The target is a cupin type-2 domain-containing protein.

Target sequence: MTDAEITLSPSGTAARAPVLVPAETLRIGTGRTRRFVGREHGAGVSYFFVDNDPGQGPGLHWHPYPETWVVLEGTARIIVGDAELVATFGDTATVPAGVWHRFTNTGDGPLRMLCIHASDTIIQIWADGPADR

Starting nanobody, numbered sequentially along its chain: ELQLVESGGGLVQAGGSLTVSCAASGFTISDYNMHWSRQAPGKERELVATIMPNGIIFYADTVKGRFTISRDNAKNTLYLQMNSLKPEDTAMYYCARITPGEPARVYWGQGTQVTVSG

The two are predicted to dock like this:
Amino acid sequence: MTDAEITLSPSGTAARAPVLVPAETLRIGTGRTRRFVGREHGAGVSYFFVDNDPGQGPGLHWHPYPETWVVLEGTARIIVGDAELVATFGDTATVPAGVWHRFTNTGDGPLRMLCIHASDTIIQIWADGPADR
Amino acid sequence: ELQLVESGGGLVQAGGSLTVSCAASGFTISDYNMHWSRQAPGKERELVATIMPNGIIFYADTVKGRFTISRDNAKNTLYLQMNSLKPEDTAMYYCARITPGEPARVYWGQGTQVTVSG
């Protein structure tokens, strides 16, 4: 007696219509960085598409989920816990859940970097934060 | 009124097990990212485990494989099952509710002490 092969199929119901989110709608205020909150769009991840001038970058913060950084242009000095690294075009860096991190554009031109959060909501916890913030 | 009340801490021998609990009131725990953090004497408070509304769980590397976060939605209670305890797990353990945001808002409980003797 052989085991029956189990076949898995996609849903037989009509798929949700695809969602295209125009980049301009994701801008934060008047800046160039774009913010994508996955829950608002039926996605399982969130991201910042960073576009920083030389010397710019966030201060120390952490998330209760991991983060993945993909450098698309420029040069970043990244700090993850006690580690300090330099990342350039095409590099991918990972940040574990619960670990302090930051990065800074140390190049001469723009830093364009995709910062992917393993969550459909964005949770930013900064170095100066007691619970009452 | 929002409250988080931890309990179940105590003294346990190395290699032992312990479960701590966090009873929540004033909100539904399954709607929020809930987490456990801990603070050893002289150290910063560090993340231990997180459970998200959709059930996705993350652990700090130092506890992965030994600790299990879970929740009982009917009792509105968060749990941390700690196995294979080590002296370095000695800390005050805090329950927290995290509201997404930039910055996020974190509501802490009062903590429960876990002491692992060795």

All structures and binding effects described here are computed predictions, not measurements.

We begin with F58→W/E102→L, which scores below the starting design. Before the change, the binder's F58, in CDR2, rests against target Y65 and P66, while E102, in CDR3, forms a salt bridge with target R35 and touches I122 and Q124. Tryptophan needs more room, and leucine cannot pair with a charge. Either could be responsible, and the variant cannot be placed reliably on the target. The starting design remains the incumbent, our best so far.

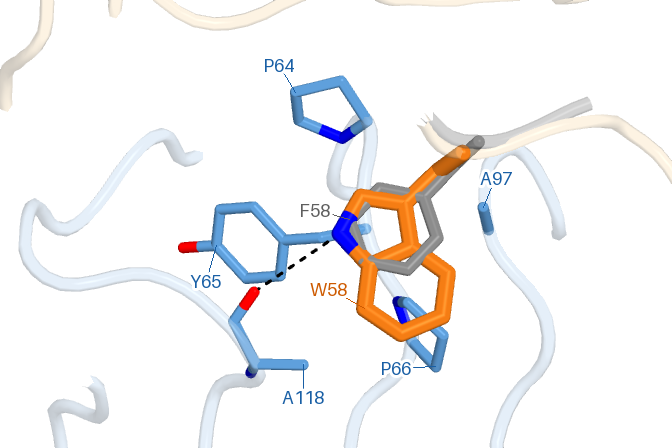
F58→W beside target P64, Y65, P66, A97 and A118, with the old side chain in gray, the new one in orange and target residues in blue. Throughout, dashed lines are the polar contacts of just the one model drawn; the text follows the consensus of the predictions, so the two can differ.

Trial 2, Y107→W, leaves the score essentially unchanged. This CDR3 tyrosine has no lasting contact with the target, whereas the larger tryptophan reaches target D132. The added contact seems to be worth little, and we keep the tyrosine.

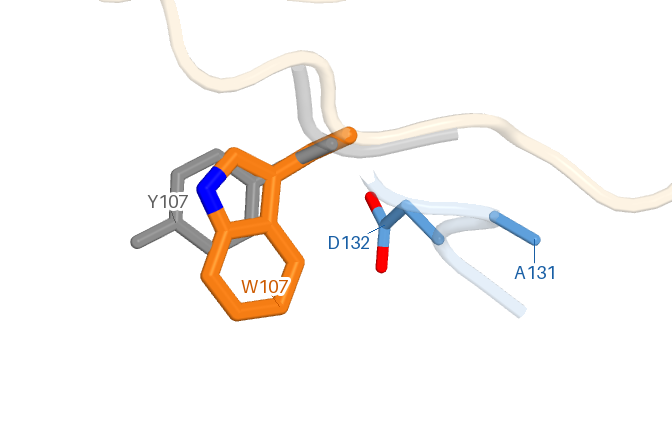
Y107→W with target A131 and D132.

With N33→V, the modelled interface improves. In CDR1, asparagine holds a polar amide against the target's hydrophobic I123. Valine only grazes I123 and P64, and binder M52 loses touch with target Y65 and S119, so the contacts do not explain the gain. Perhaps a small nonpolar group is easier to accommodate here than an amide that must shed water. This variant becomes the incumbent.

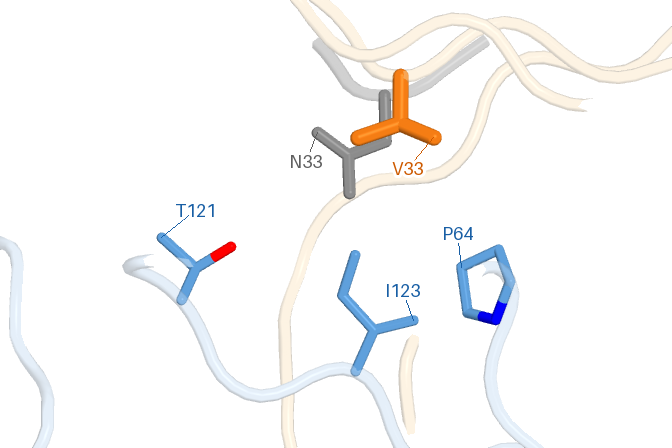
N33→V near target P64, T121 and I123.

Next comes E102→R/R105→K, and the predicted effect is strongly negative. Both positions are in CDR3. Binder R105 only brushes target D132, and lysine preserves its charge. At 102, however, the charge is reversed, turning the salt-bridge partner of target R35 into another arginine. Repulsion is a plausible cause, though the mutations are not separated and no dependable binding geometry emerges. Neither is kept.

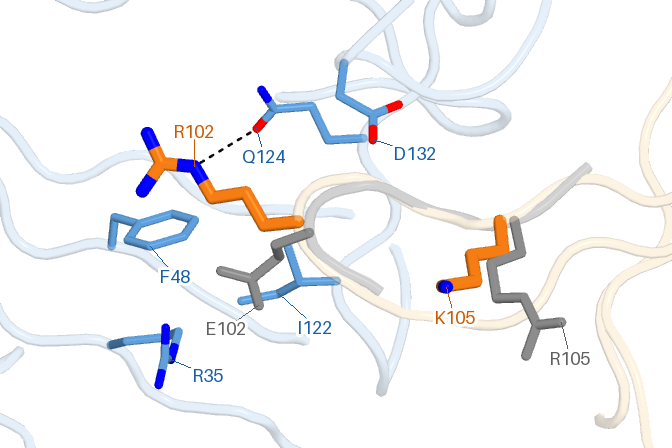
E102→R/R105→K with target R35, F48, I122, Q124 and D132.

In trial 5, T50→I/V106→F is inferior by the score and is set aside. In the incumbent, T50 of CDR2 sits against target P64, and V106 of CDR3 against target I125. Both replacements are hydrophobic, as those partners are, but both add bulk. Crowding is possible at either site, although the variant's placement is too uncertain to show it.

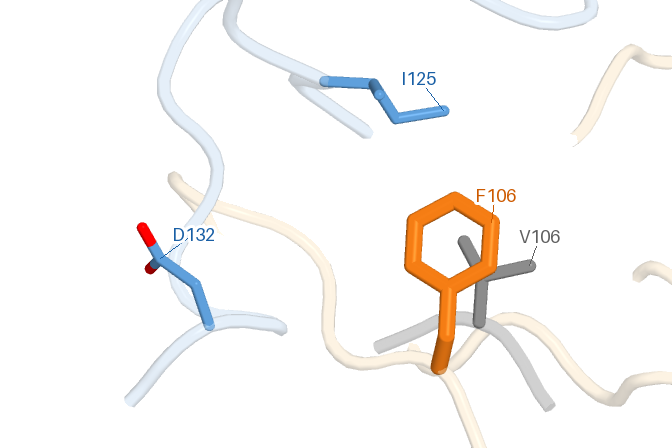
V106→F beside target I125 and D132.

Y107→W returns, now on the design carrying V33, and its predicted effect is neutral. Neither ring holds a steady contact with the target this time, and binder V106 slips away from target I125. A larger ring at 107 appears to offer nothing, so the incumbent stands.

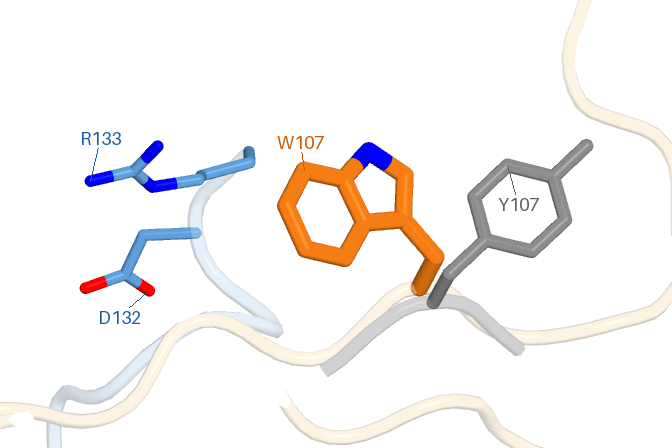
Y107→W with target D132 and R133.

Trial 7 makes H35→W/F58→I, and the modelled interface deteriorates sharply. The incumbent's H35, in CDR1, touches target W62, while its F58 lies across target Y65, P66 and A97. Tryptophan may crowd the first site, and branched isoleucine may cover the second less well than a flat ring. With no trustworthy model of the complex we cannot divide the blame, and both are dropped.

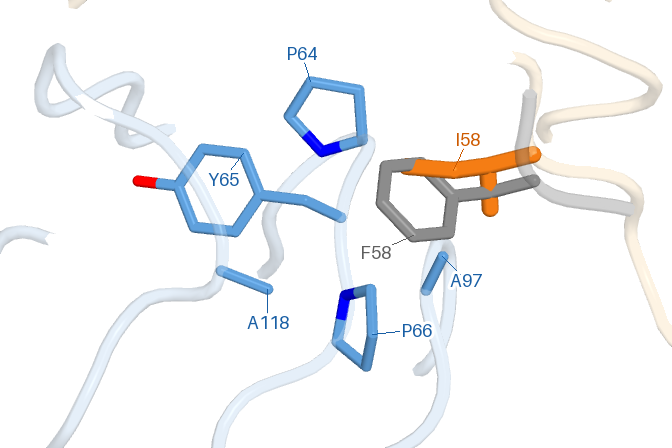
F58→I among target P64, Y65, P66, A97 and A118.

F58→L, on its own, scores far below the incumbent. Leucine is still hydrophobic, but it has no aromatic face to offer target Y65, P66 and A97, and the binder no longer finds a convincing position. Aromatic rings often stack well against proline and tyrosine, which suggests that this patch needs the ring's shape as well as its hydrophobicity. F58 stays.

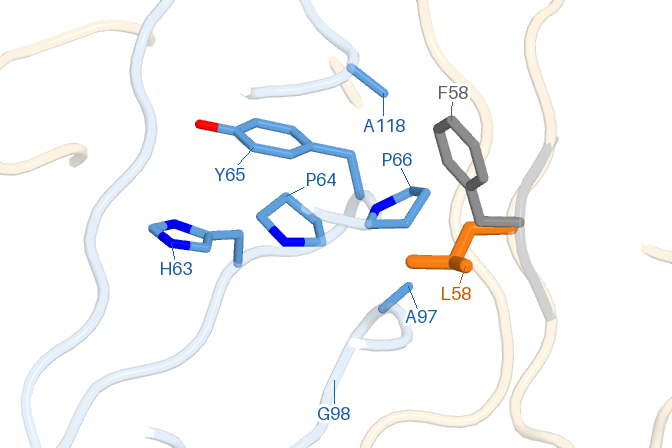
F58→L, laid onto the earlier design's pose, with target residues including P64, Y65, P66 and A97.

Trial 9 is F58→Y, which scores about level with the incumbent. Tyrosine keeps the contacts with target Y65 and P66, gives up A97, and makes a hydrogen bond to the backbone of A118. Elsewhere, binder T50 gains a hydrogen bond to the target backbone at P64, and binder H35 parts from target W62. Preserving the six-membered ring seems to be enough, with the other changes roughly cancelling. We continue with phenylalanine.

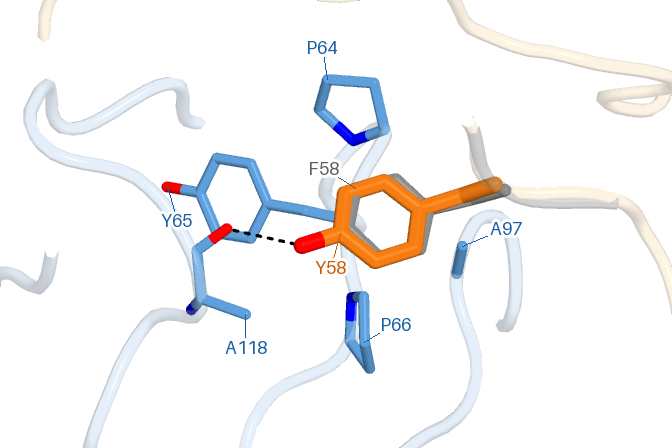
F58→Y beside target P64, Y65, P66, A97 and A118.

The pair F58→D/I98→P is predicted to destabilize the complex severely. Aspartate puts a short, charged group where the ring meets target Y65, P66 and A97. In CDR3, proline replaces an isoleucine that leans on target P64 and I123, and it also restricts the backbone. Either change could do harm, and the new contacts cannot be assigned with confidence. The incumbent is unchanged.

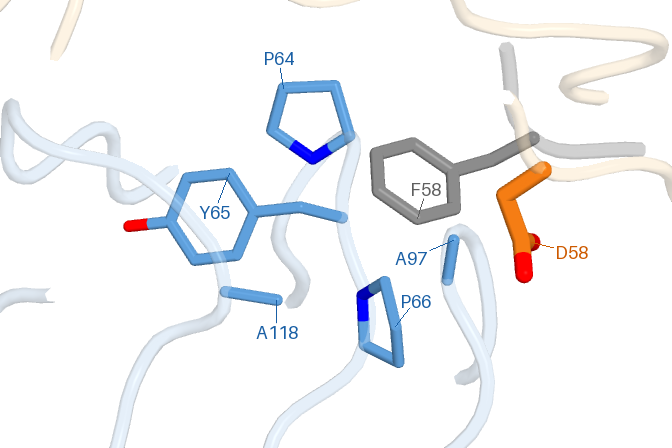
F58→D with target P64, Y65, P66, A97 and A118.

For trial 11, T50→M, the predicted effect is large and negative. The binder's compact threonine fits against target P64, whereas the methionine variant yields no credible bound arrangement. The likely reading is that there is too little room for a long side chain, and we retain T50.

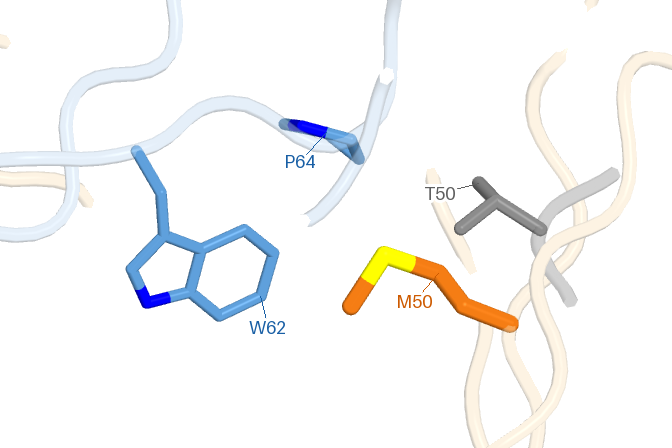
T50→M near target W62 and P64.

F58→I/V106→P is far inferior by the score. The binder again loses the ring that covers target Y65, P66 and A97, while proline replaces the valine beside target I125 and may distort CDR3. The variant has no well-defined position on the target. The result fits a need for an aromatic residue at 58, but does not isolate the cost of proline. Neither mutation goes forward.

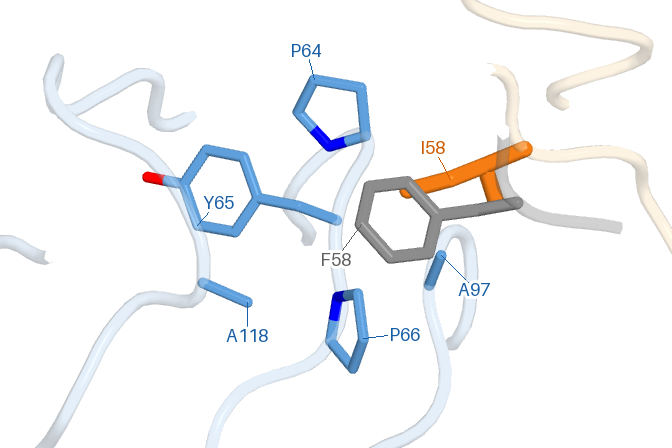
F58→I beside target P64, Y65, P66, A97 and A118.

With G101→D/A104→L in trial 13, the modelled interface deteriorates greatly. This part of CDR3 holds the target backbone to backbone: binder G101 hydrogen-bonds to target I122 and Q124, and binder A104 bonds to Q124 while touching I123. Such pairing brings the chains close, so larger side chains may obstruct it, or the loop may need glycine's flexibility. The variant's structure is too uncertain to decide, and we keep both small residues.

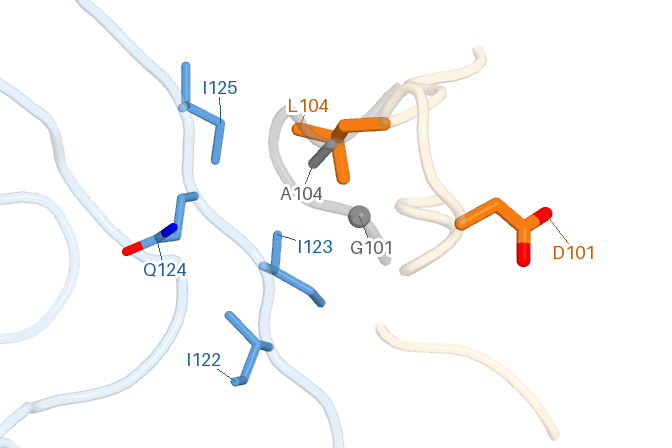
G101→D/A104→L along target I122, I123, Q124 and I125.

Trial 14, P103→R/V106→E, is predicted to stabilize the complex substantially. In CDR3, P103 only skims target Q124 and W126, whereas arginine lies against W126 and forms a salt bridge with D128. Glutamate at 106 keeps valine's contact with target I125 and also reaches W62, presumably through its greater length.

The surroundings adjust as well. Binder V33 settles against target P64, binder T50 hydrogen-bonds to that proline's backbone, and binder I98 meets target W62. In exchange, binder H35, L47 and P100 lose their contacts with target W62, P64 and T121, respectively. We cannot credit either mutation alone, and both enter the new incumbent.

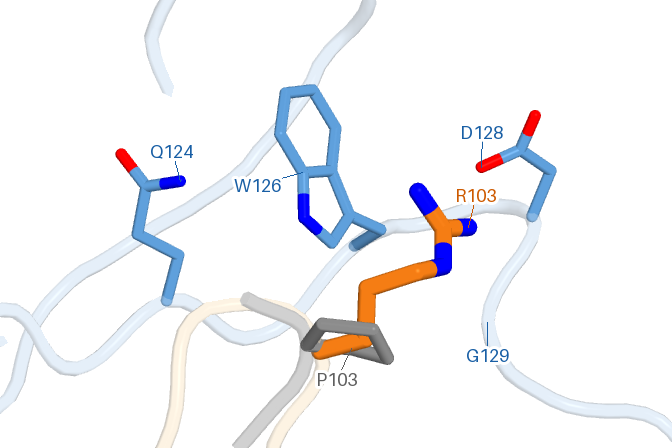
P103→R with target Q124, W126, D128 and G129.

Against that design, T50→I scores lower. Isoleucine still touches target P64 and adds A97, but it has no hydroxyl, and the hydrogen bond to the P64 backbone disappears. Binder M52 and F58 gain contact with target P64, and F58 also with A97, while binder L47, F58 and E106 let go of target G98, A118 and W62, respectively. Together with the methionine result, this suggests that position 50 suits a small polar side chain. Threonine stays.

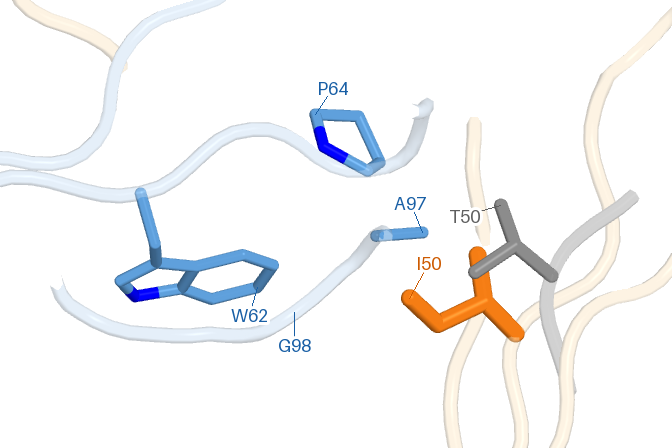
T50→I among target W62, P64, A97 and G98.

R103→K makes no appreciable difference to the score. Lysine keeps the positive charge, yet it loses the salt bridge to target D128 and makes only glancing contact with Q124 and W126. That bridge is therefore probably not essential to the incumbent's advantage, however persuasive it looks in the model. Arginine is retained.

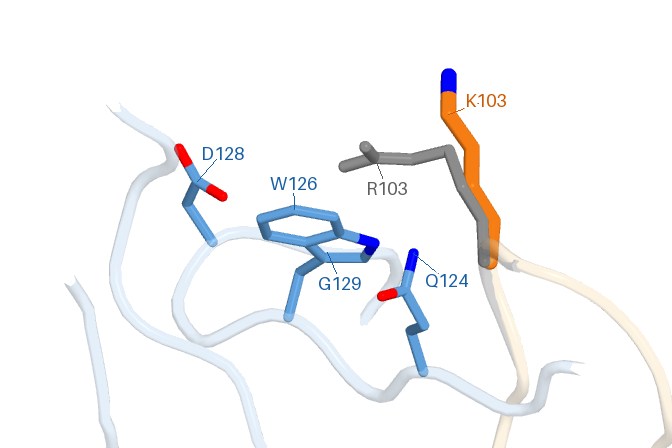
R103→K near target Q124, W126, D128 and G129.

In trial 17, R103→Y/Y107→F, the predicted effect is about neutral. Tyrosine at 103 keeps the contact with target W126 without a salt bridge, and phenylalanine at 107 rests on target R133, which the original tyrosine hardly reaches. The two changes could offset each other, but the result also agrees with the lysine trial in suggesting that position 103 is tolerant. The incumbent holds.

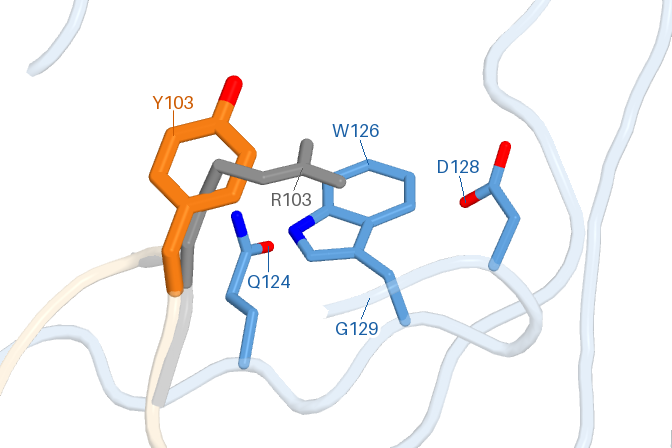
R103→Y with target Q124, W126, D128 and G129.

The best design in the series carries N33→V/P103→R/V106→E. It scores far above the starting nanobody, and its interface is predicted with confidence.

Final sequence: ELQLVESGGGLVQAGGSLTVSCAASGFTISDYVMHWSRQAPGKERELVATIMPNGIIFYADTVKGRFTISRDNAKNTLYLQMNSLKPEDTAMYYCARITPGERAREYWGQGTQVTVSG

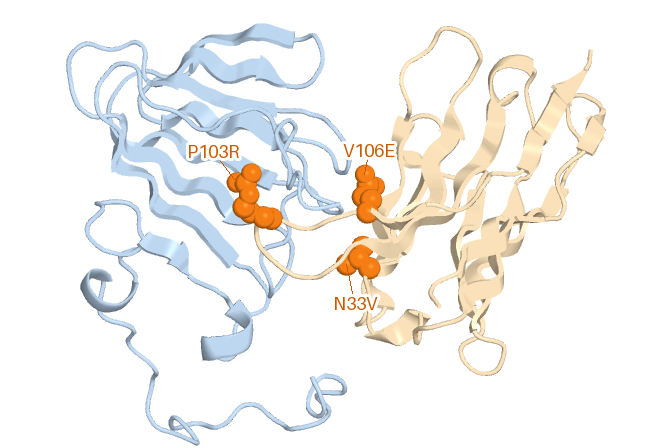
The whole final complex, with the target in pale blue, the binder in pale orange and the side chains of N33→V/P103→R/V106→E as orange spheres.

So what does this target want from a binder? Around the target loop from W62 to P66, the predictions favor a close, largely nonpolar fit. That means phenylalanine or tyrosine at binder position 58, valine over asparagine at 33, and a compact threonine at 50 that can hydrogen-bond to the target backbone. Binder I98 and the framework residue L47 complete this surface, though neither is varied alone.

Along the target stretch from I122 to D128, the favored design pairs its CDR3 backbone with target Q124 through the small residues G101 and A104, and sets the acidic E102 opposite target R35. The predictions also favor R103 and E106 together, reaching target W126, W62 and I125, with lysine serving about as well at 103.

They argue against losing the aromatic ring at binder position 58 or enlarging the side chain at 50, and show no benefit from a bigger ring at 107. On the weaker evidence of paired mutations, they also discourage removing or reversing the charge at 102, adding bulk at 101 and 104, and introducing proline at 98 or 106.